Student: The target is the HTH-type transcriptional repressor NicR.

Target sequence: MPYRARPVRIEHQDPVYVLEEQIGHLLRRAHQRATAVFQSTIGEDNLTPTQYAVLSKLYAHGELSQNHLGRLTAMDPATTMNLIRRLRARDLVATRRDPDDGRRVLLQLTDSGEDLFLRHYGNGFVVSERILEPLDAAEQATLLALLKKLI

Starting nanobody sequence: QVQLQESGGGLVAAGGSLRLSCAASGNFDIFIWSGWYRQAPGKERELVASINIGGRTKYADSVKGRFTISRDNAKNTVYLAMASLKPEDTAVYYCAADFLFRNPRTGLYEYADKYWGQGTQVTVSS

Predicted complex (target, then binder):
Amino acid sequence: MPYRARPVRIEHQDPVYVLEEQIGHLLRRAHQRATAVFQSTIGEDNLTPTQYAVLSKLYAHGELSQNHLGRLTAMDPATTMNLIRRLRARDLVATRRDPDDGRRVLLQLTDSGEDLFLRHYGNGFVVSERILEPLDAAEQATLLALLKKLI
Amino acid sequence: QVQLQESGGGLVAAGGSLRLSCAASGNFDIFIWSGWYRQAPGKERELVASINIGGRTKYADSVKGRFTISRDNAKNTVYLAMASLKPEDTAVYYCAADFLFRNPRTGLYEYADKYWGQGTQVTVSS
Repeated sequence: MPYRARPVRIEHQDPVYVLEEQIGHLLRRAHQRATAVFQSTIGEDNLTPTQYAVLSKLYAHGELSQNHLGRLTAMDPATTMNLIRRLRARDLVATRRDPDDGRRVLLQLTDSGEDLFLRHYGNGFVVSERILEPLDAAEQATLLALLKKLI
Repeated sequence: QVQLQESGGGLVAAGGSLRLSCAASGNFDIFIWSGWYRQAPGKERELVASINIGGRTKYADSVKGRFTISRDNAKNTVYLAMASLKPEDTAVYYCAADFLFRNPRTGLYEYADKYWGQGTQVTVSS
């Protein structure tokens, strides 16, 4: 009588899915930690991490198109547009038409937006310090290098 | 303690040039903003020029094109290059600055504004 049983030798034991071991879950929990650290450090000025990132990019570049800003901050166009509308309502970002391409809107910090970013200039580094605090210096360097490979 | 030390003032003929310097020293963590104010006799102190840590500058209309503010971040020093000087530029010039201090209790940076130097006299003769 031929043997037809499904071979469940070492690899056919039903693997137990352990959510806490999955990279997607670990990344989500690490992101939740990073968000909480940001809120306890900078969030008291009603800034979100993405709003702060936008302010930092406009500070560094001076002036950017909306699409360029979205790419630099890893945001889709609709998210970028909504975030910019909220920053404009707070008088933190100003817009103007590109004189060389009337379809294109250019973004820059207002005086108030620059002042808010500069008041937290040091605290952006504090956020990074606190996120990474459980790790020693070698672990921090390794983690950053590995994350850069995944993005 | 934070200290602002101005230098470079003096007497100069109309059309001449001077360069003011302001060196910041003390227990601050970040020298985030600086500016030059001036006060002529009987007048209120007015902002002449300002510069922040990122290099963004602002000028009073009366000095645009004649004065240039700059900073050396390594030396915590701000400069005011004054050219084409006029008798109406005669005043005591004051350095002003804002700093960030890291609060040791919270570990956060806190903003502290309007530290002042002692002033340096600029006199422009006709």

Tutor: All the structures and binding effects discussed here are computed, not measured.

Student: The first trial changes the binder's Ile53 to Asn and Leu108 to Ile. What happens?

Tutor: The pair is predicted to stabilize the complex, so this design becomes the parent for further substitutions. In CDR3, Ile108 keeps leucine's contact with target Thr41 and adds one with target Arg130. In CDR2, Ile53 rests against target Tyr121, whereas Asn53 only grazes that area. The branched isoleucine may fit better, but neither substitution is tested alone.

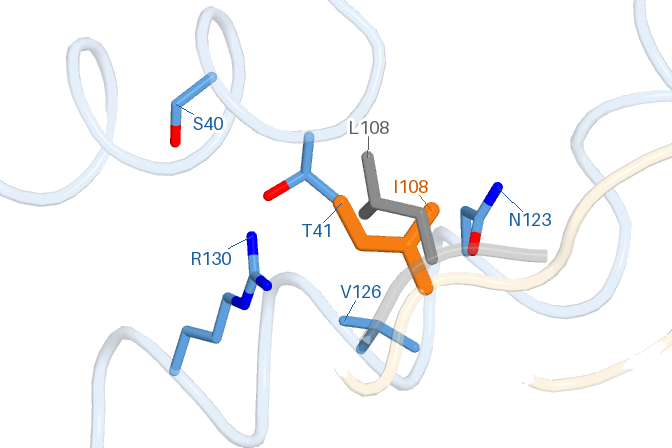
Binder Leu108 to Ile, old side chain gray and new orange, with target residues including Thr41 and Arg130 in blue. These views use one predicted model apiece and draw its polar contacts as dashes; a bond that most other predictions lack is treated as absent in the text.

Student: What about Leu100 to Tyr in CDR3?

Tutor: That is predicted to destabilize the complex greatly. Leucine lies against target Arg119, while tyrosine moves to target Leu118 and Tyr121, hydrogen bonding to the Leu118 backbone. CDR2 gains some contacts but loses the hydrogen bonds from Asn52 to target Glu114 and from Gly54 to target Tyr59. The larger ring may shift how the binder sits.

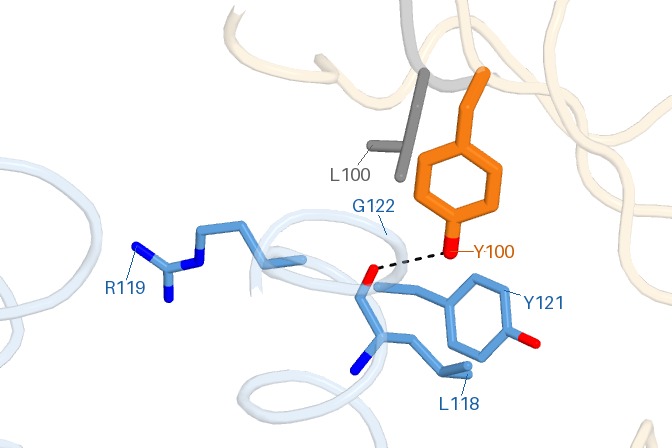
Binder Leu100 to Tyr beside target Leu118, Arg119 and Tyr121.

Student: And Gly54 to Asp together with Leu100 to Tyr?

Tutor: A large destabilization is predicted here too. In the parent, the Gly54 backbone bonds to target Tyr59 and Leu100 meets target Arg119. The variant cannot be placed reliably, so its contacts are unknown. Tyr100 is already costly alone, which leaves the effect of Asp54 unclear.

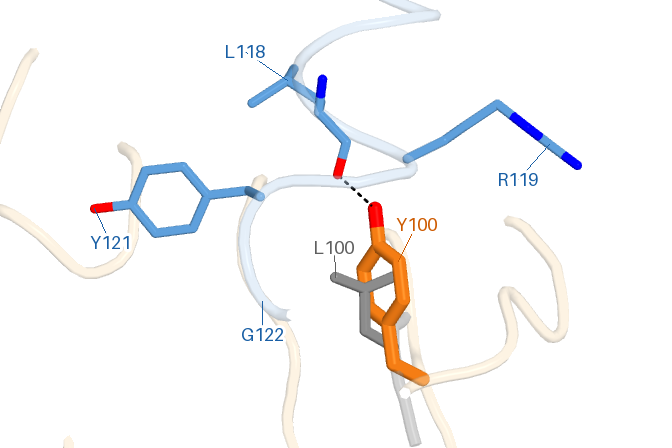
Binder Leu100 to Tyr with target Leu118, Arg119, Tyr121 and Gly122.

Student: How do Thr106 to Ser and Ile108 to Tyr fare in CDR3?

Tutor: Together they are predicted to strongly destabilize the complex. Ser106 preserves the backbone hydrogen bond to target Arg130. Tyr108 still touches target Thr41 and Arg130, reaches Val126, and hydrogen bonds to Ser40. These contacts don't explain the loss, and they show that touching more of the target is not enough.

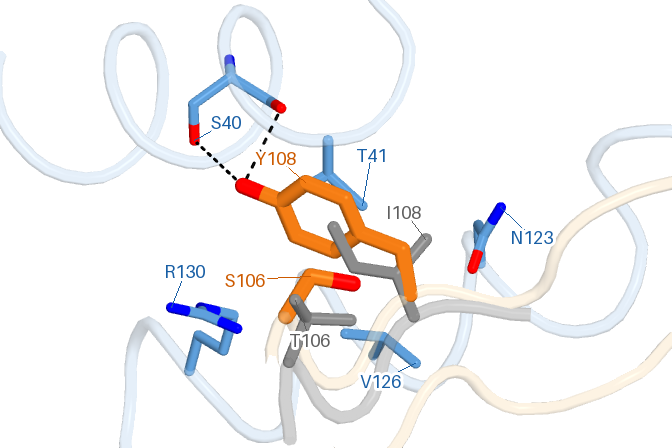
Binder Thr106 to Ser and Ile108 to Tyr near target Ser40, Thr41 and Arg130.

Student: What does Tyr109 to Arg do?

Tutor: It is predicted to destabilize the complex severely. This CDR3 tyrosine lies across target Gly122, Asn123 and Val126, with its backbone bonded to Asn123. With arginine, no dependable binding arrangement emerges. Glycine leaves room on a helix for a flat ring, which a flexible, charged chain probably replaces poorly.

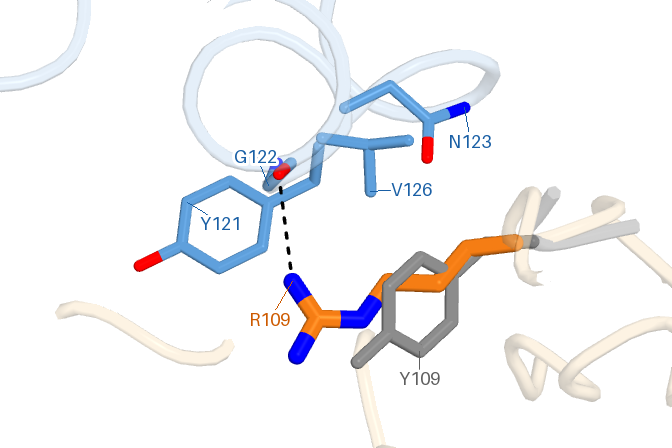
Binder Tyr109 to Arg facing target Gly122, Asn123 and Val126.

Student: Suppose the substitution is Leu100 to Glu?

Tutor: The prediction is a much less stable complex. A salt bridge might seem likely, since the binder's leucine touches target Arg119, yet the variant's position is uncertain. Leucine may be using the nonpolar stem of that arginine, where a carboxylate would be hard to bury.

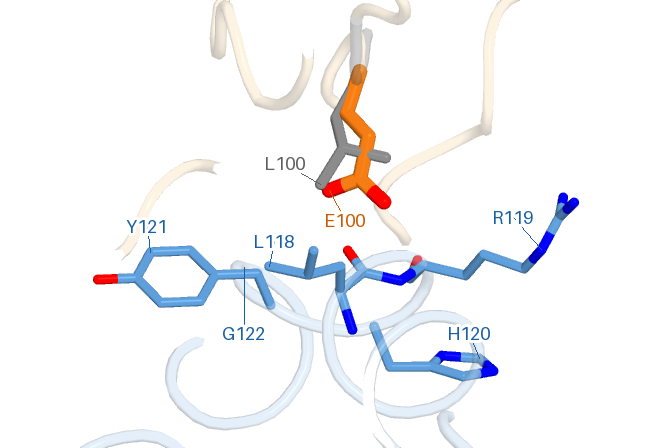
Binder Leu100 to Glu, overlaid on the parent's pose, near target Leu118 and Arg119.

Student: And Leu100 to Phe?

Tutor: This too is predicted to destabilize the complex greatly. The ring trades target Arg119 for Leu118. CDR2 rearranges much as it does with Tyr100, and binder Lys58 loses its salt bridge to target Asp111. Hydrophobicity alone seems insufficient: with both rings and glutamate disfavored, the site appears to want leucine's size and shape as well.

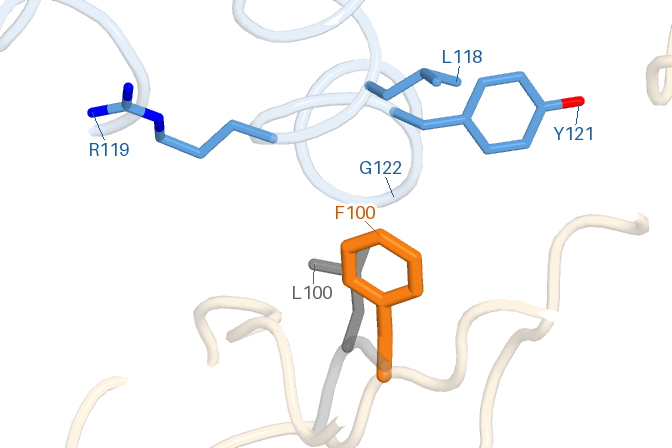
Binder Leu100 to Phe beside target Leu118, Arg119 and Tyr121.

Student: What comes of Ile30 to Val with Ile108 to Met?

Tutor: They are predicted to destabilize the complex sharply. In CDR1, Val30 keeps the contact with target Tyr121. Met108 stays on target Thr41 but exchanges Arg130 for Asn123, against which binder Tyr109 no longer packs. Methionine may intrude on its neighbor, though the valine could also contribute.

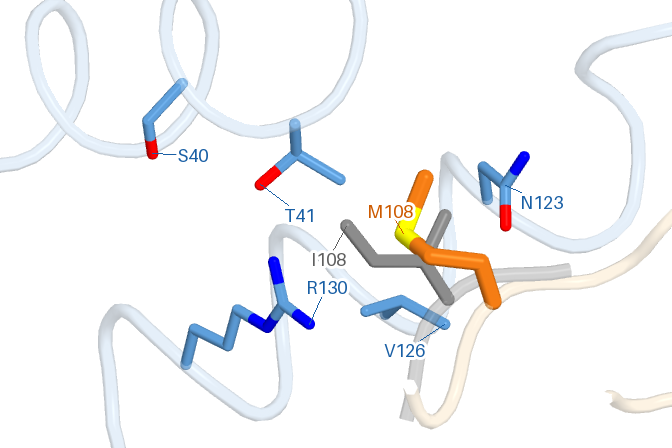
Binder Ile108 to Met among target Thr41, Asn123 and Arg130.

Student: How about Tyr109 to Asp and Tyr111 to Arg in CDR3?

Tutor: The complex is predicted to be far less stable, and no trustworthy structure results. The binder gives up one ring on target Gly122, Asn123 and Val126, and another on target Arg119. Lost packing and repulsion between the arginines are both plausible, but cannot be separated.

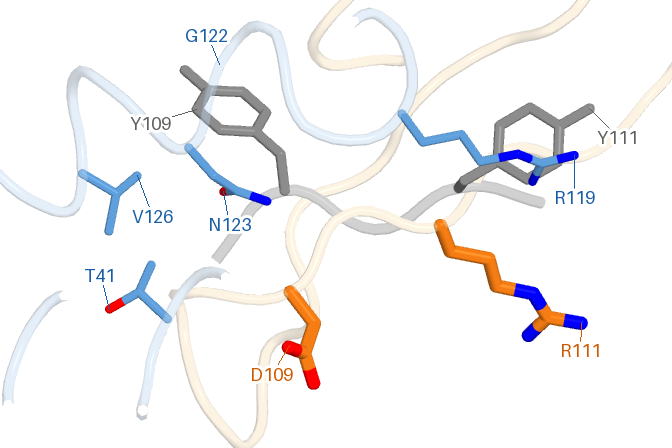
Binder Tyr109 to Asp and Tyr111 to Arg, overlaid on the parent's pose, near target Arg119, Asn123 and Val126.

Student: What about Trp33 to Lys in CDR1?

Tutor: This substitution is predicted to stabilize the complex, and it joins the parent. Tryptophan has no consistent partner on the target, whereas lysine forms a salt bridge with target Asp115. Binder Asn53 also settles against target Tyr121. A positive charge likely suits the acidic patch of target Asp111, Glu114 and Asp115.

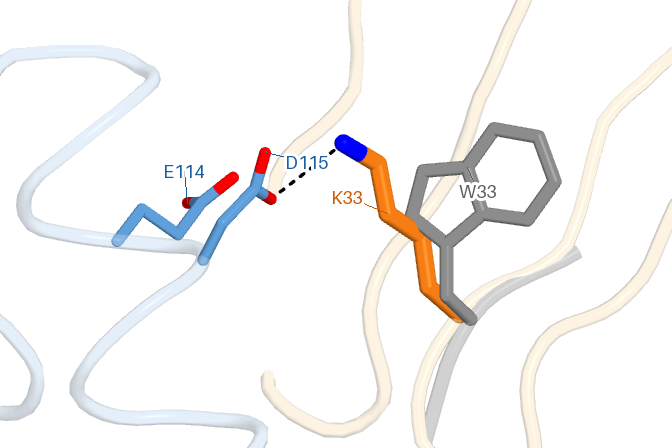
Binder Trp33 to Lys opposite target Glu114 and Asp115.

Student: What follows from Asn53 to Val and Arg56 to Thr in CDR2?

Tutor: The pair is predicted to destabilize the complex. Val53 still contacts target Tyr121 but lacks the hydrogen bond that Asn53 makes to target Tyr59 in this parent. Thr56 only brushes target Glu114, where arginine forms a salt bridge. Packing shifts elsewhere too, including loss of binder Leu100's contact with target Arg119. Either missing polar link could matter.

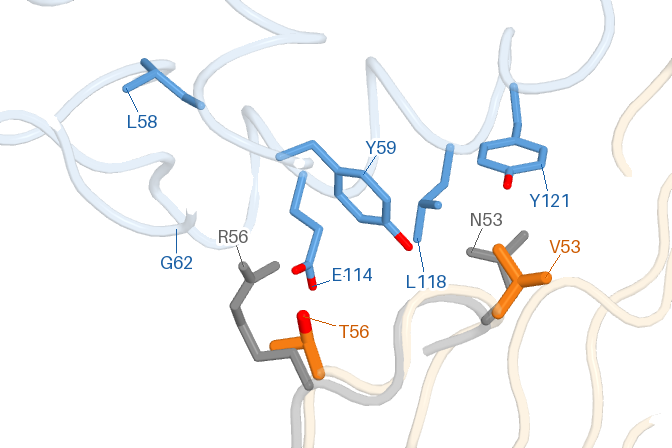
Binder Asn53 to Val and Arg56 to Thr near target Tyr59, Glu114 and Tyr121.

Student: And Ile30 to Met with Asn52 to Thr?

Tutor: These are predicted to stabilize the complex, and both carry forward. Met30 extends from target Tyr121 onto Gly122. In CDR2, Thr52 keeps the hydrogen bond to target Tyr59 and exchanges the one to Glu114 for packing against Glu114 and Leu118. Binder Arg56 also gains contact with Tyr59. A closer nonpolar fit may be responsible, at either position or both.

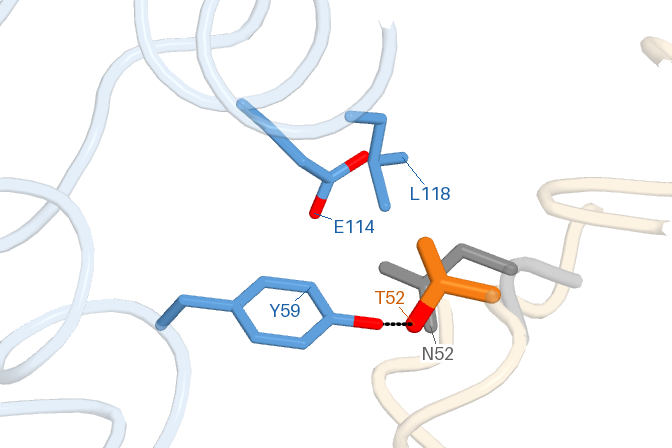
Binder Asn52 to Thr among target Tyr59, Glu114 and Leu118.

Student: What happens with the binder's Lys58 to Asn and Tyr111 to Ala?

Tutor: Predicted stability is essentially unchanged, so the parent stays. Asn58 loses the salt bridge to target Asp111, Ala111 still meets target Arg119, and binder Arg56 picks up target Leu109. That bridge and the tyrosine ring may both be dispensable, unless opposing effects cancel.

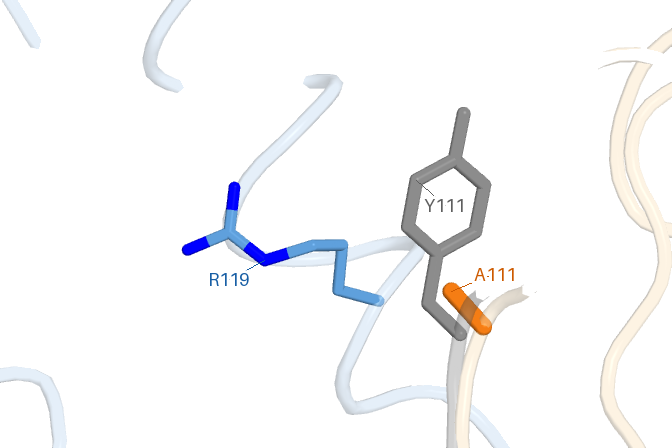
Binder Tyr111 to Ala next to target Arg119.

Student: How do Ile32 to Asp and Ile108 to Val fare?

Tutor: They are predicted to destabilize the complex heavily. In the parent, CDR1's Ile32 rests on target Leu118, and Ile108 on target Thr41 and Arg130. The variant has no reliable placement. A charge beside leucine is a plausible cause, although the shorter valine may also lose packing.

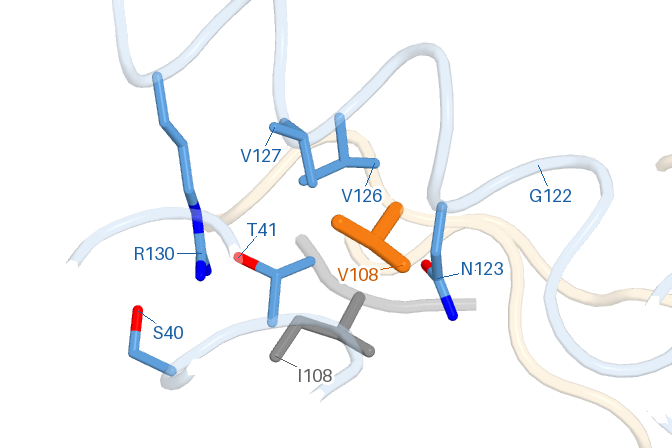
Binder Ile108 to Val, overlaid on the parent's pose, near target Thr41 and Arg130.

Student: What about Thr52 to Arg with Arg56 to Met?

Tutor: Strong destabilization is predicted. Arg52 takes over the salt bridge to target Glu114 but lacks threonine's contact with Leu118, while Met56 leaves target Tyr59 and Glu114 for Gly62. The binder also loses the links from Lys33 to target Asp115 and from Gly54 to target Tyr59. Relocating the charge seems to preserve one bridge at its neighbors' expense.

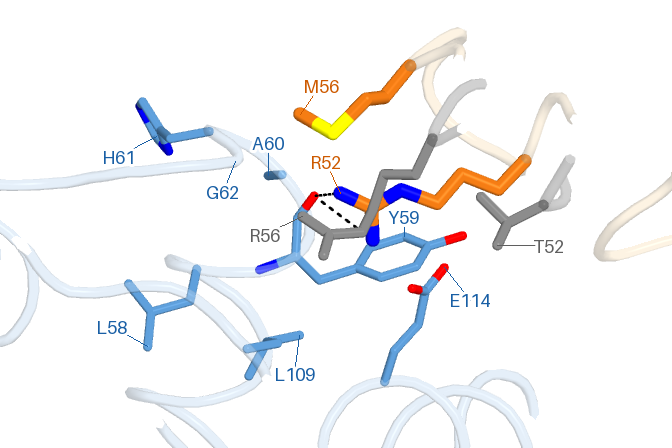
Binder Thr52 to Arg and Arg56 to Met near target Tyr59, Gly62 and Glu114.

Student: And Met30 to Phe with Gly107 to Lys?

Tutor: This trial is predicted to destabilize the complex. Phe30 covers target Tyr121 and Gly122 as methionine does, and CDR3's Lys107, like glycine, scarcely reaches target Val126. The contacts offer no clear explanation.

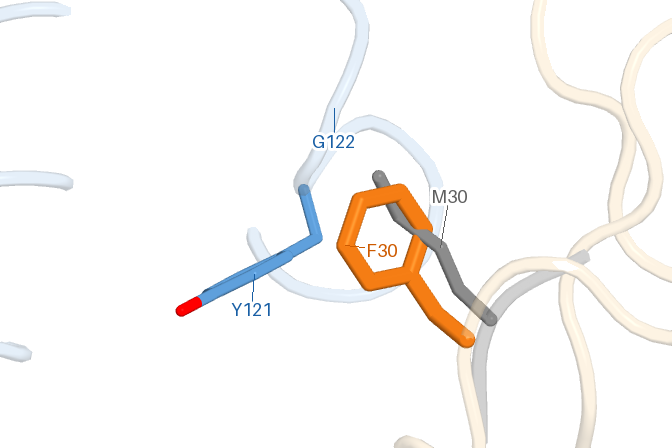
Binder Met30 to Phe against target Tyr121 and Gly122.

Student: Which design is best overall?

Tutor: The one carrying Ile30 to Met, Trp33 to Lys, Asn52 to Thr, Ile53 to Asn and Leu108 to Ile. It is predicted to form a far more stable complex than the starting nanobody, with a confidently modelled interface.

Final sequence: QVQLQESGGGLVAAGGSLRLSCAASGNFDMFIKSGWYRQAPGKERELVASITNGGRTKYADSVKGRFTISRDNAKNTVYLAMASLKPEDTAVYYCAADFLFRNPRTGIYEYADKYWGQGTQVTVSS

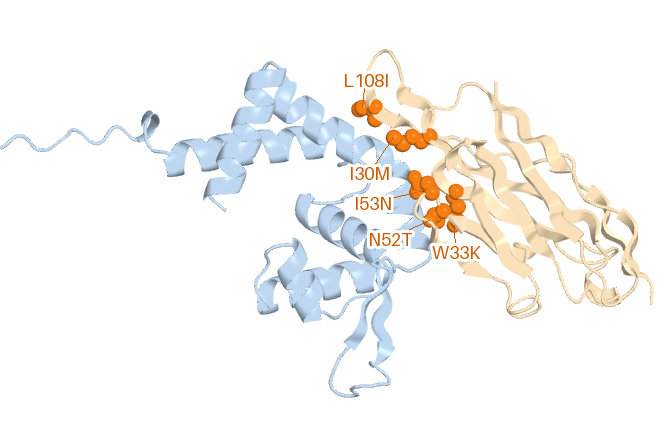
The whole final complex, target pale blue and binder pale orange, with side chains that differ from the start as orange spheres.

Student: So what does this target want from a binder?

Tutor: The predictions favor positive side chains at binder positions 33 and 56, facing target Glu114 and Asp115. Alongside them, compact Thr52 and Asn53 and the Gly54 backbone hydrogen bond to target Tyr59.

They also favor closely fitted packing: Met30 on target Tyr121 and Gly122, Ile32 on target Leu118, Leu100 on target Arg119, Ile108 on target Thr41 and Arg130, and the Tyr109 ring over target Gly122, Asn123 and Val126. Binder Arg102, never varied, pairs with target Glu129, and the Thr106 backbone bonds to target Arg130. Only Lys33, Leu100 and Tyr109 are supported by single substitutions, while binder positions 58 and 111 appear tolerant.

The predictions argue against rings or an acid at binder position 100 and charge at 109. Less certainly, they disfavor an acid at 32, tyrosine, methionine or valine at 108, and moving the arginine from 56 to 52.